Side-chain edits in a minibinder against a bacterial peroxiredoxin

The target was a bacterial thioredoxin-dependent peroxiredoxin: MSSTAPTIANLGTQLEELAAGFAGNAPADVTASFGQAIEQLATSGILEQSLKAGESAPDFTLPNATGGEVHLADLLARGPVVLTFYRGEWCPWCNLTLRAYQAALPEFQRYGAQLVAISPQTPDNSLASATNKELTYPVLSDAGNSVARQYRLVYKFSDELKEATLKLGVDLQQFNGDDRWELPLAGTFVIGQDGKVKNAFVDASFMKRMEPSAILETLQQL

The starting design was a 92-residue minibinder: DEDEEEKEEEYQKLLRKLFRLLVAGDFDEENIRRIKELAEALREDSPEQRKYLLAVLKWNVGEYKLEGGNEKIAEELQEVIDKLEEEAEEDD

Computed backbone of the complex, before any changes:
């Protein structure tokens, strides 16, 4: 029962296509600022320090966009968990990814897994993400990146990156409800029922994501 | 200068409104009309700001197309981009 779902095969190609359009259409100063930010993250040590396969997944309780709270331990009692950190509804690469994971959700569920997305957005903006992308899995709000910090994914914007982002109409304060200008690296973790991370994808580039097929391969081996 | 600060605040307000409409992706007839009106209001600014407006539009329309969006809607949104590009060439 391998990864035959259409979107599983397409995510990486779609992300590259969007990245090519970004590079071809972005003003030079924006391209330079984003490229510099990615390079700084790649050499900062954050990737080496992020949560790895074999480690215990930090537990959490976070508000769900549609109401109530979600507890990681409760989910793990029922099956493996695919946990994906995303930046916000304003991020096209995140949107493509969340939609691709939605399309793959039935395959994840065939292996007993649940899918959960986390971002620093306020509950209202997390609900907008879930609604606008027609997501049926829990979409959680991680105010101040409290959980993302335990997964060691959090970085702070430089002044240059903040300026470039604002020029594109993205004001993180409006989405996250604070003026920290911090985001998680958009990592994805497959967590077994024993609470251990079985596979992790974390990259310095916000334009790259864990393929649904890689998630499925991990789930098949549990 | 108060006039320049006021213009910048208005530009940013409009850009954020446009951005949220594009991100929401609910492109019914009314929202497409709002997008066109906001793009029109924003295009009167400097040629430099128009580059950023074009980039925002192209990214969101690009995402919409990649997600399997409605072809007729994608064409309507592309017309907004094409008009702005045509006007950018006239400003050269």
């Amino acid at each position: 029962m391998s990864s035959t779902a259409p979107t599983i095969a397409n995510l990486g190609t779609q992300l590259e296509e969007l990245a090519a359009g970004f590079a071809g259409n972005a003003p030079a100063d924006v391209t330079a600022s984003f490229g510099q930010a990615i390079e700084q993250l790649a050499t900062s040590g954050i990737l080496e320090q992020s949560l790895k396969a074999g480690e215990s997944a930090p537990d959490f309780t976070l508000p769900n966009a549609t109401g109530g709270e979600v507890h990681l331990a409760d989910l793990l009692a029922r099956g493996p968990v695919v946990l994906t950190f995303y930046r916000g509804e304003w991020c096209p690469w995140c949107n493509l990814t969340l939609r691709a994971y939605q399309a793959a959700l039935p395959e994840f569920q065939r292996y007993g897994a649940q899918l959960v997305a986390i971002s620093p957005q306020t509950p209202d903006n997390s609900l907008a993400s879930a609604t606008n992308k027609e997501l049926t899995y829990p979409v959680l709000s991680d105010a101040g990146n409290s959980v993302a910090r335990q997964y060691r994914l959090v970085y702070k914007f430089s002044d240059e990156l903040k300026e470039a982002t604002l020029k594109l109409g993205v004001d993180l304060q409006q989405f996250n409800g604070d003026d920290r200008w911090e985001l998680p690296l958009a990592g994805t973790f497959v967590i077994g029922q024993d609470g251990k991370v079985k596979n992790a994808f974390v990259d310095a580039s916000f334009m790259k994501r864990m393929e649904p097929s890689a998630i499925l391969e991990t789930l098949q081996q549990l | 200068d108060e006039d320049e600060e006021e213009k910048e605040e208005e530009y940013q307000k409009l850009l954020r409104k446009l951005f949220r409409l594009l991100v929401a992706g609910d492109f019914d007839e009314e929202n497409i009309r709002r997008i066109k009106e906001l793009a029109e209001a924003l295009r009167e600014d400097s040629p430099e700001q128009r580059k950023y407006l074009l980039a925002v539009l192209k990214w969101n329309v690009g995402e919409y197309k990649l997600e399997g969006g409605n072809e007729k809607i994608a064409e309507e949104l592309q017309e907004v981009i094409d008009k702005l590009e045509e006007e950018a060439e006239e400003d050269d």

The site comprised several target helices and adjoining loops. From binder helix 1, Phe19 lay against target Trp90, Gly169, Val170 and Phe175, and Arg20 reached target Glu89 and Asn125. Along binder helix 3, Tyr52 met target Pro27 and Asp29, Trp59 met target Phe22 and Leu168, and Glu63 and Glu67 paired with target Lys133. All structures and binding effects described here were computed, not measured. Each step edited the best design so far, called the template.

The first step, Y52F, greatly weakened predicted binding relative to the template. Binder Phe52 still rested on target Pro27, Val30 and Lys167, but without a hydroxyl it lost the hydrogen bond to target Asp29. Binder Leu66 also stopped packing against target Gln14. The ring alone seemed insufficient at position 52.

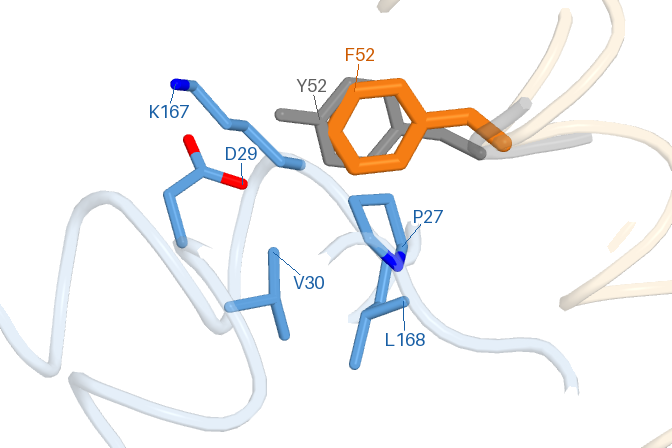
Y52F, with the old side chain in gray, the new in orange, and target Pro27, Asp29, Val30 and Lys167 in blue. These views use one predicted model apiece and draw its polar contacts as dashes; the text counts only contacts that most of the models share.

The complex bearing F19D was likely far looser than the template's. The variant could not be placed reliably, so its contacts were unknown. Replacing the ring of binder Phe19 with a short carboxylate probably carried a high cost among the target's nonpolar Trp90, Val170 and Phe175.

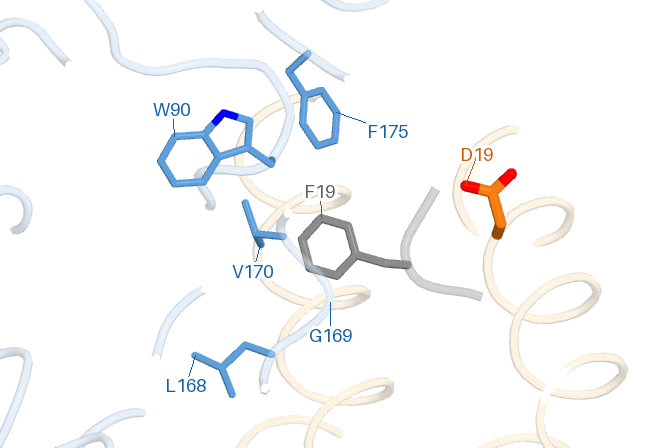
F19D laid onto the earlier pose, beside target Trp90, Val170 and Phe175.

Taken on its own, Y52R appeared to disfavor binding in the model. Binder Arg52 kept contact with target Pro27 and hydrogen-bonded to the backbone of target Lys167, but left Asp29 and Val30. The new bond apparently did not repay those losses.

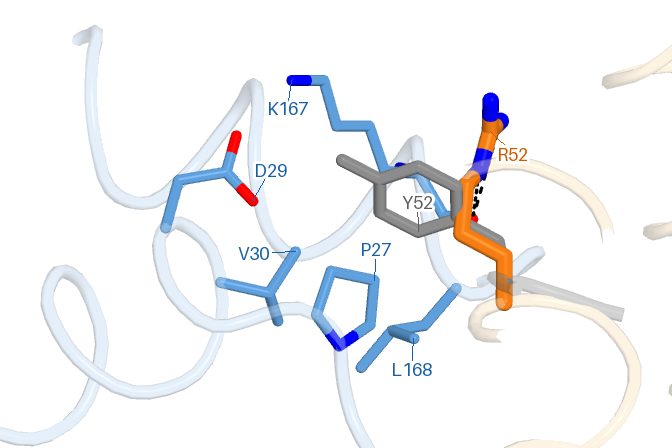
Y52R near target Pro27, Asp29, Val30 and Lys167.

Against the template, G62E won on predicted binding and was carried forward. In binder helix 3, Gly62 had only grazed target Leu18, whereas Glu62 packed against it. Its methylene groups may have covered exposed nonpolar surface, and replacing glycine may also have steadied the helix.

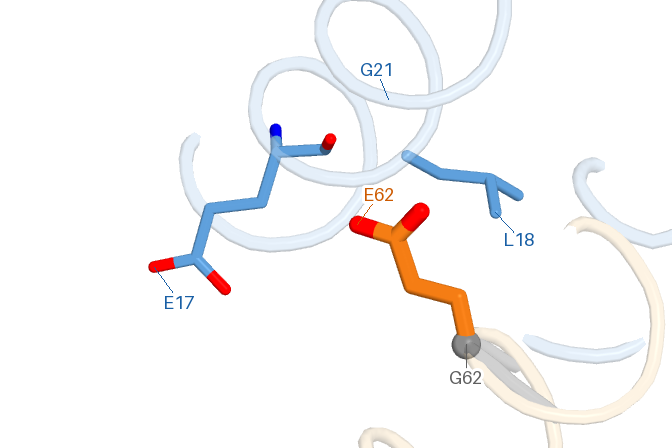
G62E beside target Glu17, Leu18 and Gly21.

Y52E weakened predicted binding relative to the new template. Binder Glu52 retained only target Lys167, giving up Pro27, Val30 and the hydrogen bond to Asp29. Besides covering less surface than tyrosine, glutamate was probably repelled by that aspartate.

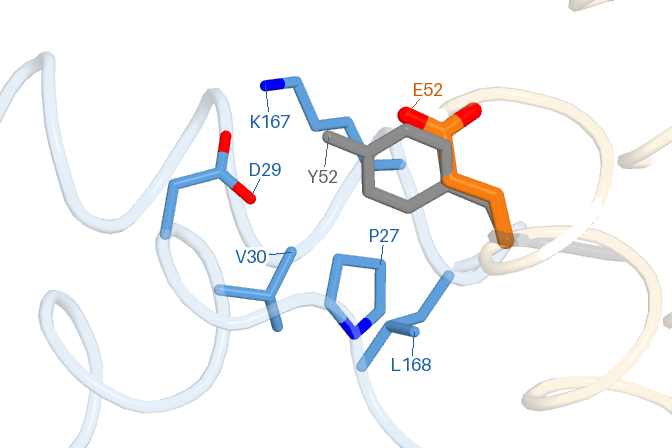
Y52E with target Pro27, Asp29, Val30 and Lys167.

With V56A+W59S+E67V, the modelled complex was about as tight as before, and the template was retained. Binder Ala56 still touched target Leu168, but Ser59 lost nearly all of the tryptophan's packing. Binder Val67 lay against target Pro6 and Arg99, and the salt bridges to target Lys133 disappeared. The contacts did not explain why such losses were tolerated.

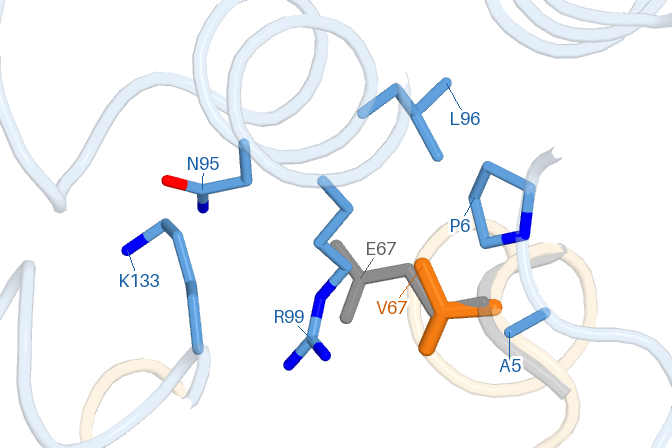
E67V among target Pro6, Leu96, Arg99 and Lys133.

Taken together, R20Y+E62K+E67P were predicted to disfavor binding strongly. Binder Tyr20 kept the hydrogen bond to target Asn125 but lost the salt bridge to Glu89, while binder Lys62 only skimmed target Leu18. Binder Pro67 could not pair with target Lys133 and may have distorted the end of helix 3, where Leu66 lost its backbone hydrogen bond to target Gln14. The step did not separate these effects.

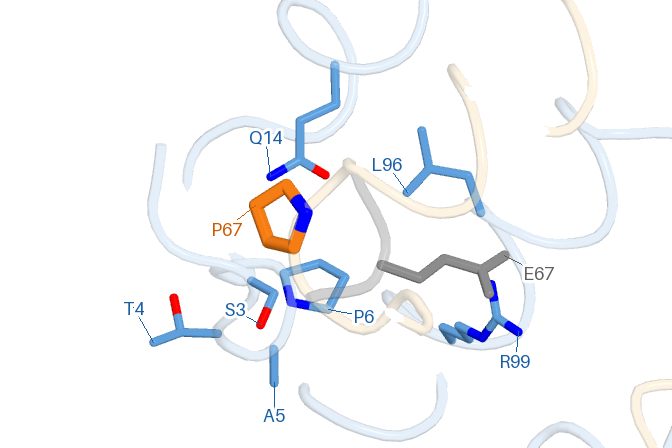
E67P near target Ala5, Pro6, Gln14 and Leu96.

Against the template, G25Q+Q49Y+N60R came out ahead on predicted binding, and all three edits were carried forward. None of the original residues had held a steady target contact. Binder Gln25, in a loop, now hydrogen-bonded to target Lys133. Binder Arg60, in helix 3, bonded to the backbone of target Trp90 and lay against Pro92, whereas binder Tyr49 remained unengaged. Binder Arg16 also gained a salt bridge to target Asp171. Longer polar side chains plausibly helped by reaching new partners, although no single edit could be credited.

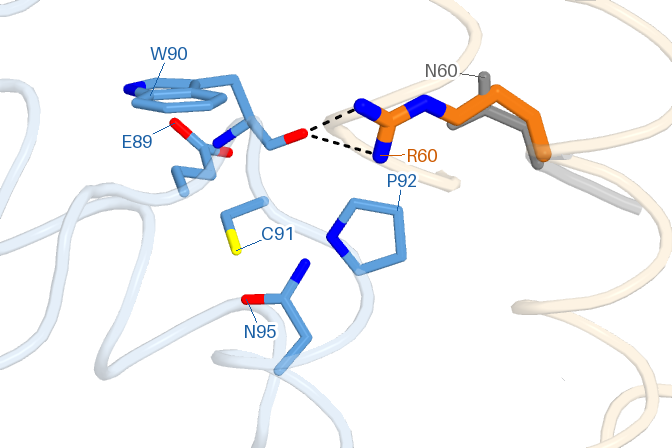
N60R beside target Glu89, Trp90 and Pro92.

E62K+E63Q+G68N sharply weakened computed binding relative to this template. Binder Lys62 packed against target Glu17 and Leu18, and the binder's loop residue Asn68 against target Thr4. Binder Gln63 stayed on target Pro92 but lost the bonds to Asn95 and Lys133, and that lysine also parted from binder Gln25 and Glu67. Removing negative charge may have undone this polar network.

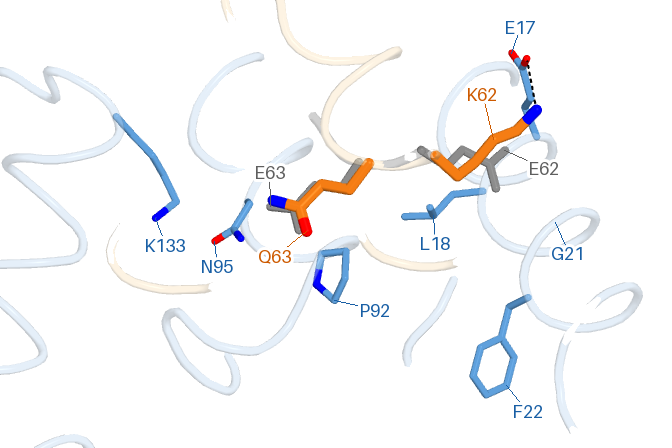
E63Q and E62K with target Glu17, Leu18, Pro92, Asn95 and Lys133.

The complex bearing F19H+R20Y+A55W was predicted to be much looser than the template's. Binder His19 lost target Phe175, while binder Tyr20 kept target Asn125 and Phe175 and added Gln174. In binder helix 3, Trp55 pressed against target Leu18, Gly21, Phe22 and Asn25, and the binder shifted. Both the more polar ring at 19 and the bulk at 55 could have contributed.

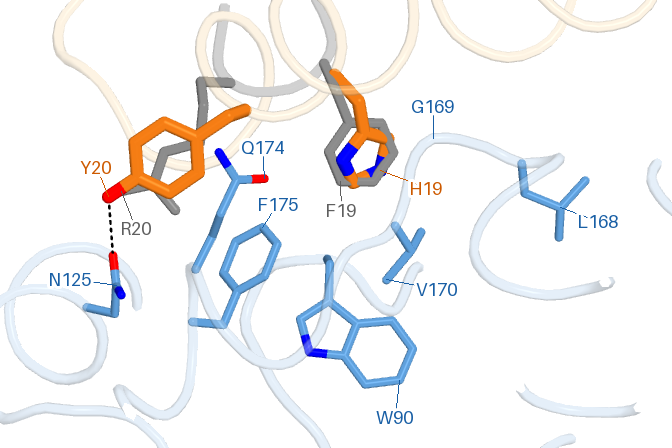
F19H and R20Y near target Trp90, Asn125, Val170 and Phe175.

As a set, R16M+F19L+E67I appeared binding-neutral in the model and was not kept. Binder Met16 traded the salt bridge to target Asp171 for packing against Gln174 and Phe175. Binder Leu19 held target Gly169 and Val170 but not Trp90 or Phe175, and binder Ile67 exchanged target Lys133 for Pro6. Leucine preserved nonpolar character, and methionine may have covered some of the vacated surface.

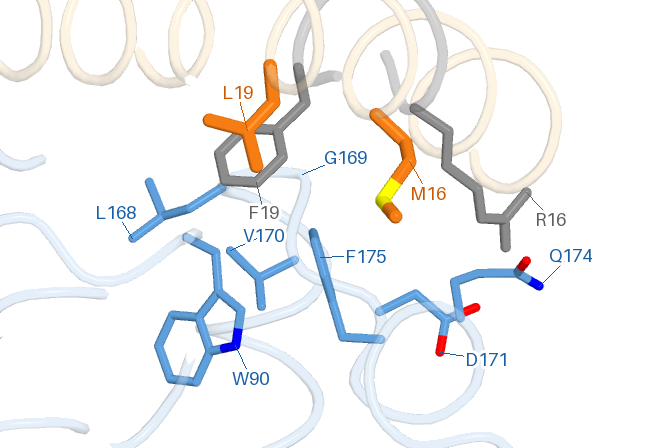
F19L and R16M with target Trp90, Val170, Asp171 and Phe175.

Against the template, F19G+V56K+R60K lost heavily on predicted binding. No dependable pose emerged, so only the old contacts offered clues. In the binder, Gly19 lacked the ring, Lys56 put a charge where valine had met target Leu168, and Lys60 replaced the arginine bonded to target Trp90. Loss of nonpolar packing was a plausible cause.

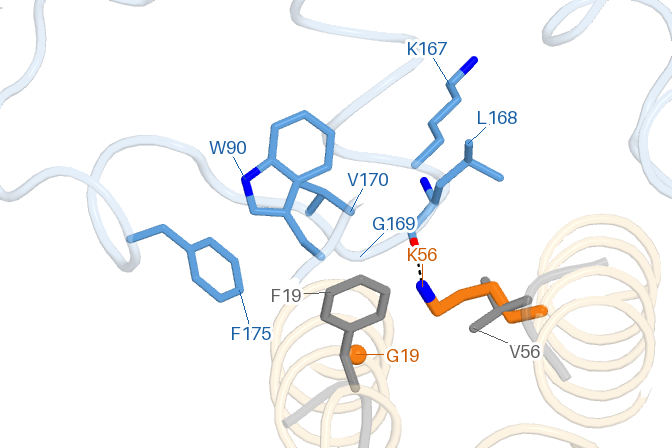
F19G and V56K with target Trp90, Leu168, Val170 and Phe175.

A55W alone greatly weakened expected binding relative to the template. Binder Ala55 had sat close to target Asn25, Ala26, Pro27 and Leu168 with little contact. Tryptophan again reached the target helix around Phe22, but the pose moved, binder Val23 left target Glu89 and Trp90, and binder Gln25 left target Lys133. The large ring apparently fitted only by displacing the binder, and could have sufficed for the earlier loss with F19H+R20Y+A55W.

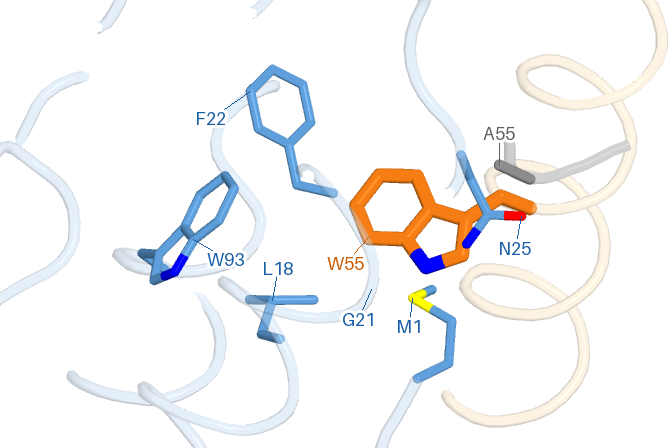
A55W, with the old binder laid onto the new pose, beside target Leu18, Gly21, Phe22 and Asn25.

With Y52F+V56F+E63A, the modelled complex was far looser than the template's. Binder Phe52 retained only target Pro27, binder Phe56 stayed on target Leu168, and binder Ala63 lost the bonds to target Asn95 and Lys133. The pose shifted, and binder Phe19 separated from target Trp90. The result agreed with Y52F alone, leaving the cost of the other edits unknown.

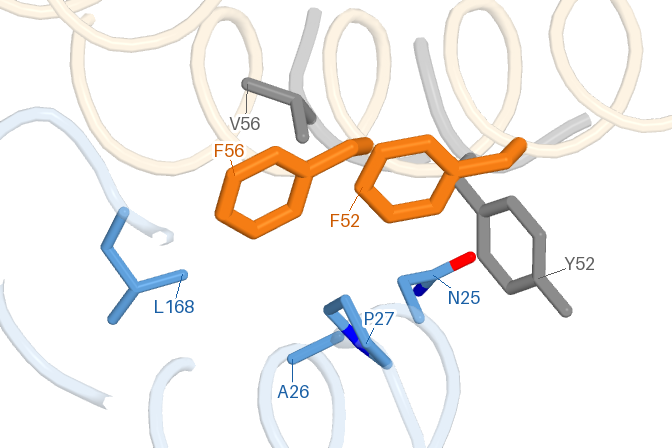
Y52F and V56F, with the old binder laid onto the new pose, near target Asn25, Pro27 and Leu168.

Taken on its own, R20Y was predicted to disfavor binding. Binder Tyr20 kept arginine's hydrogen bond to target Asn125 and its packing against Phe175, so local contacts did not explain the result. Farther away, target Lys133 lost its bonds to binder Gln25 and Glu63. That change, or the loss of positive charge near target Glu89, may have mattered.

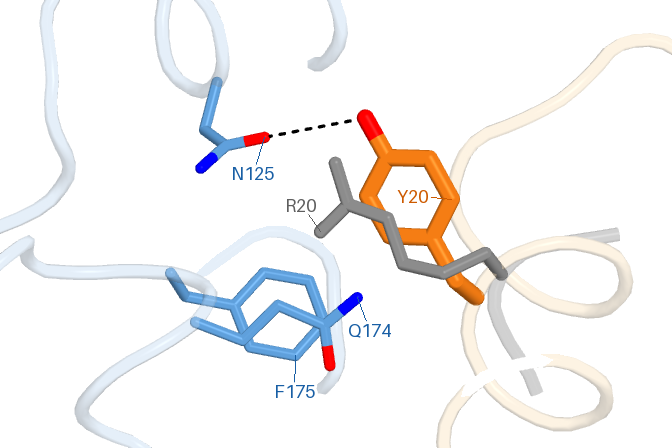
R20Y beside target Asn125, Gln174 and Phe175.

Against the template, L66E lost on predicted binding. Near the end of binder helix 3, Leu66 had covered target Leu18 and Leu96 and made a backbone hydrogen bond to Gln14. Binder Glu66 merely brushed target Thr4, and the bonds to target Lys133 were lost. A carboxylate was probably ill suited to this leucine patch.

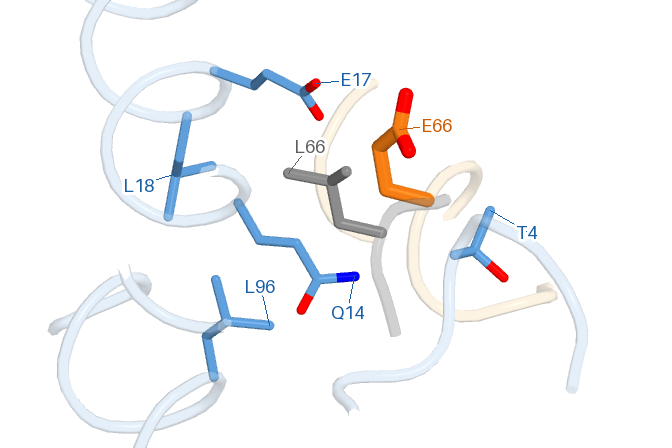
L66E with target Thr4, Gln14, Leu18 and Leu96.

The best design overall carried G25Q+Q49Y+N60R+G62E. Its interface was modelled with confidence, and it was predicted to bind far better than the starting design.

Its sequence was: DEDEEEKEEEYQKLLRKLFRLLVAQDFDEENIRRIKELAEALREDSPEYRKYLLAVLKWRVEEYKLEGGNEKIAEELQEVIDKLEEEAEEDD

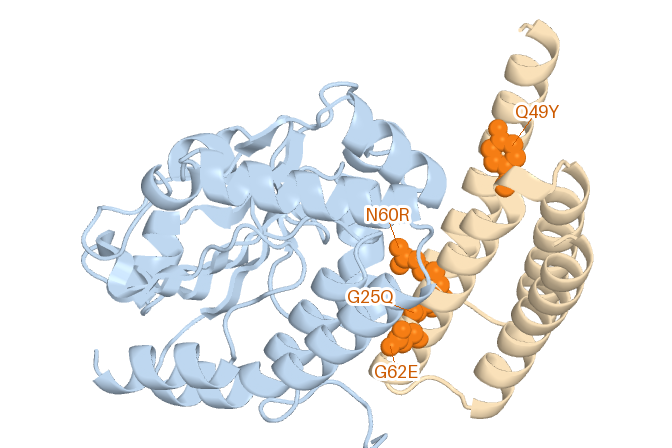
The final complex, with the target in pale blue, the binder in pale orange and the side chains changed from the start as orange spheres.

The predictions favored nonpolar anchors on both binder helices. Position 19 suited phenylalanine against target Trp90, Val170 and Phe175, with leucine tolerated in one combination, and position 66 suited leucine against target Leu18 and Leu96. Position 52 favored tyrosine, which combined ring packing with a hydrogen bond to target Asp29. Around these anchors, the preferred binder residues were Arg20, Glu62 against target Leu18 and, introduced together with Tyr49, Gln25 and Arg60 reaching target Lys133 and the Trp90 backbone. Binder Glu63 seemed worth keeping, although it was never edited alone, whereas Trp59 and Glu67 could be replaced within a neutral combination. The predictions argued against acidic residues at binder positions 19, 52 and 66, against removing the Tyr52 hydroxyl, and against a bulky ring in place of Ala55.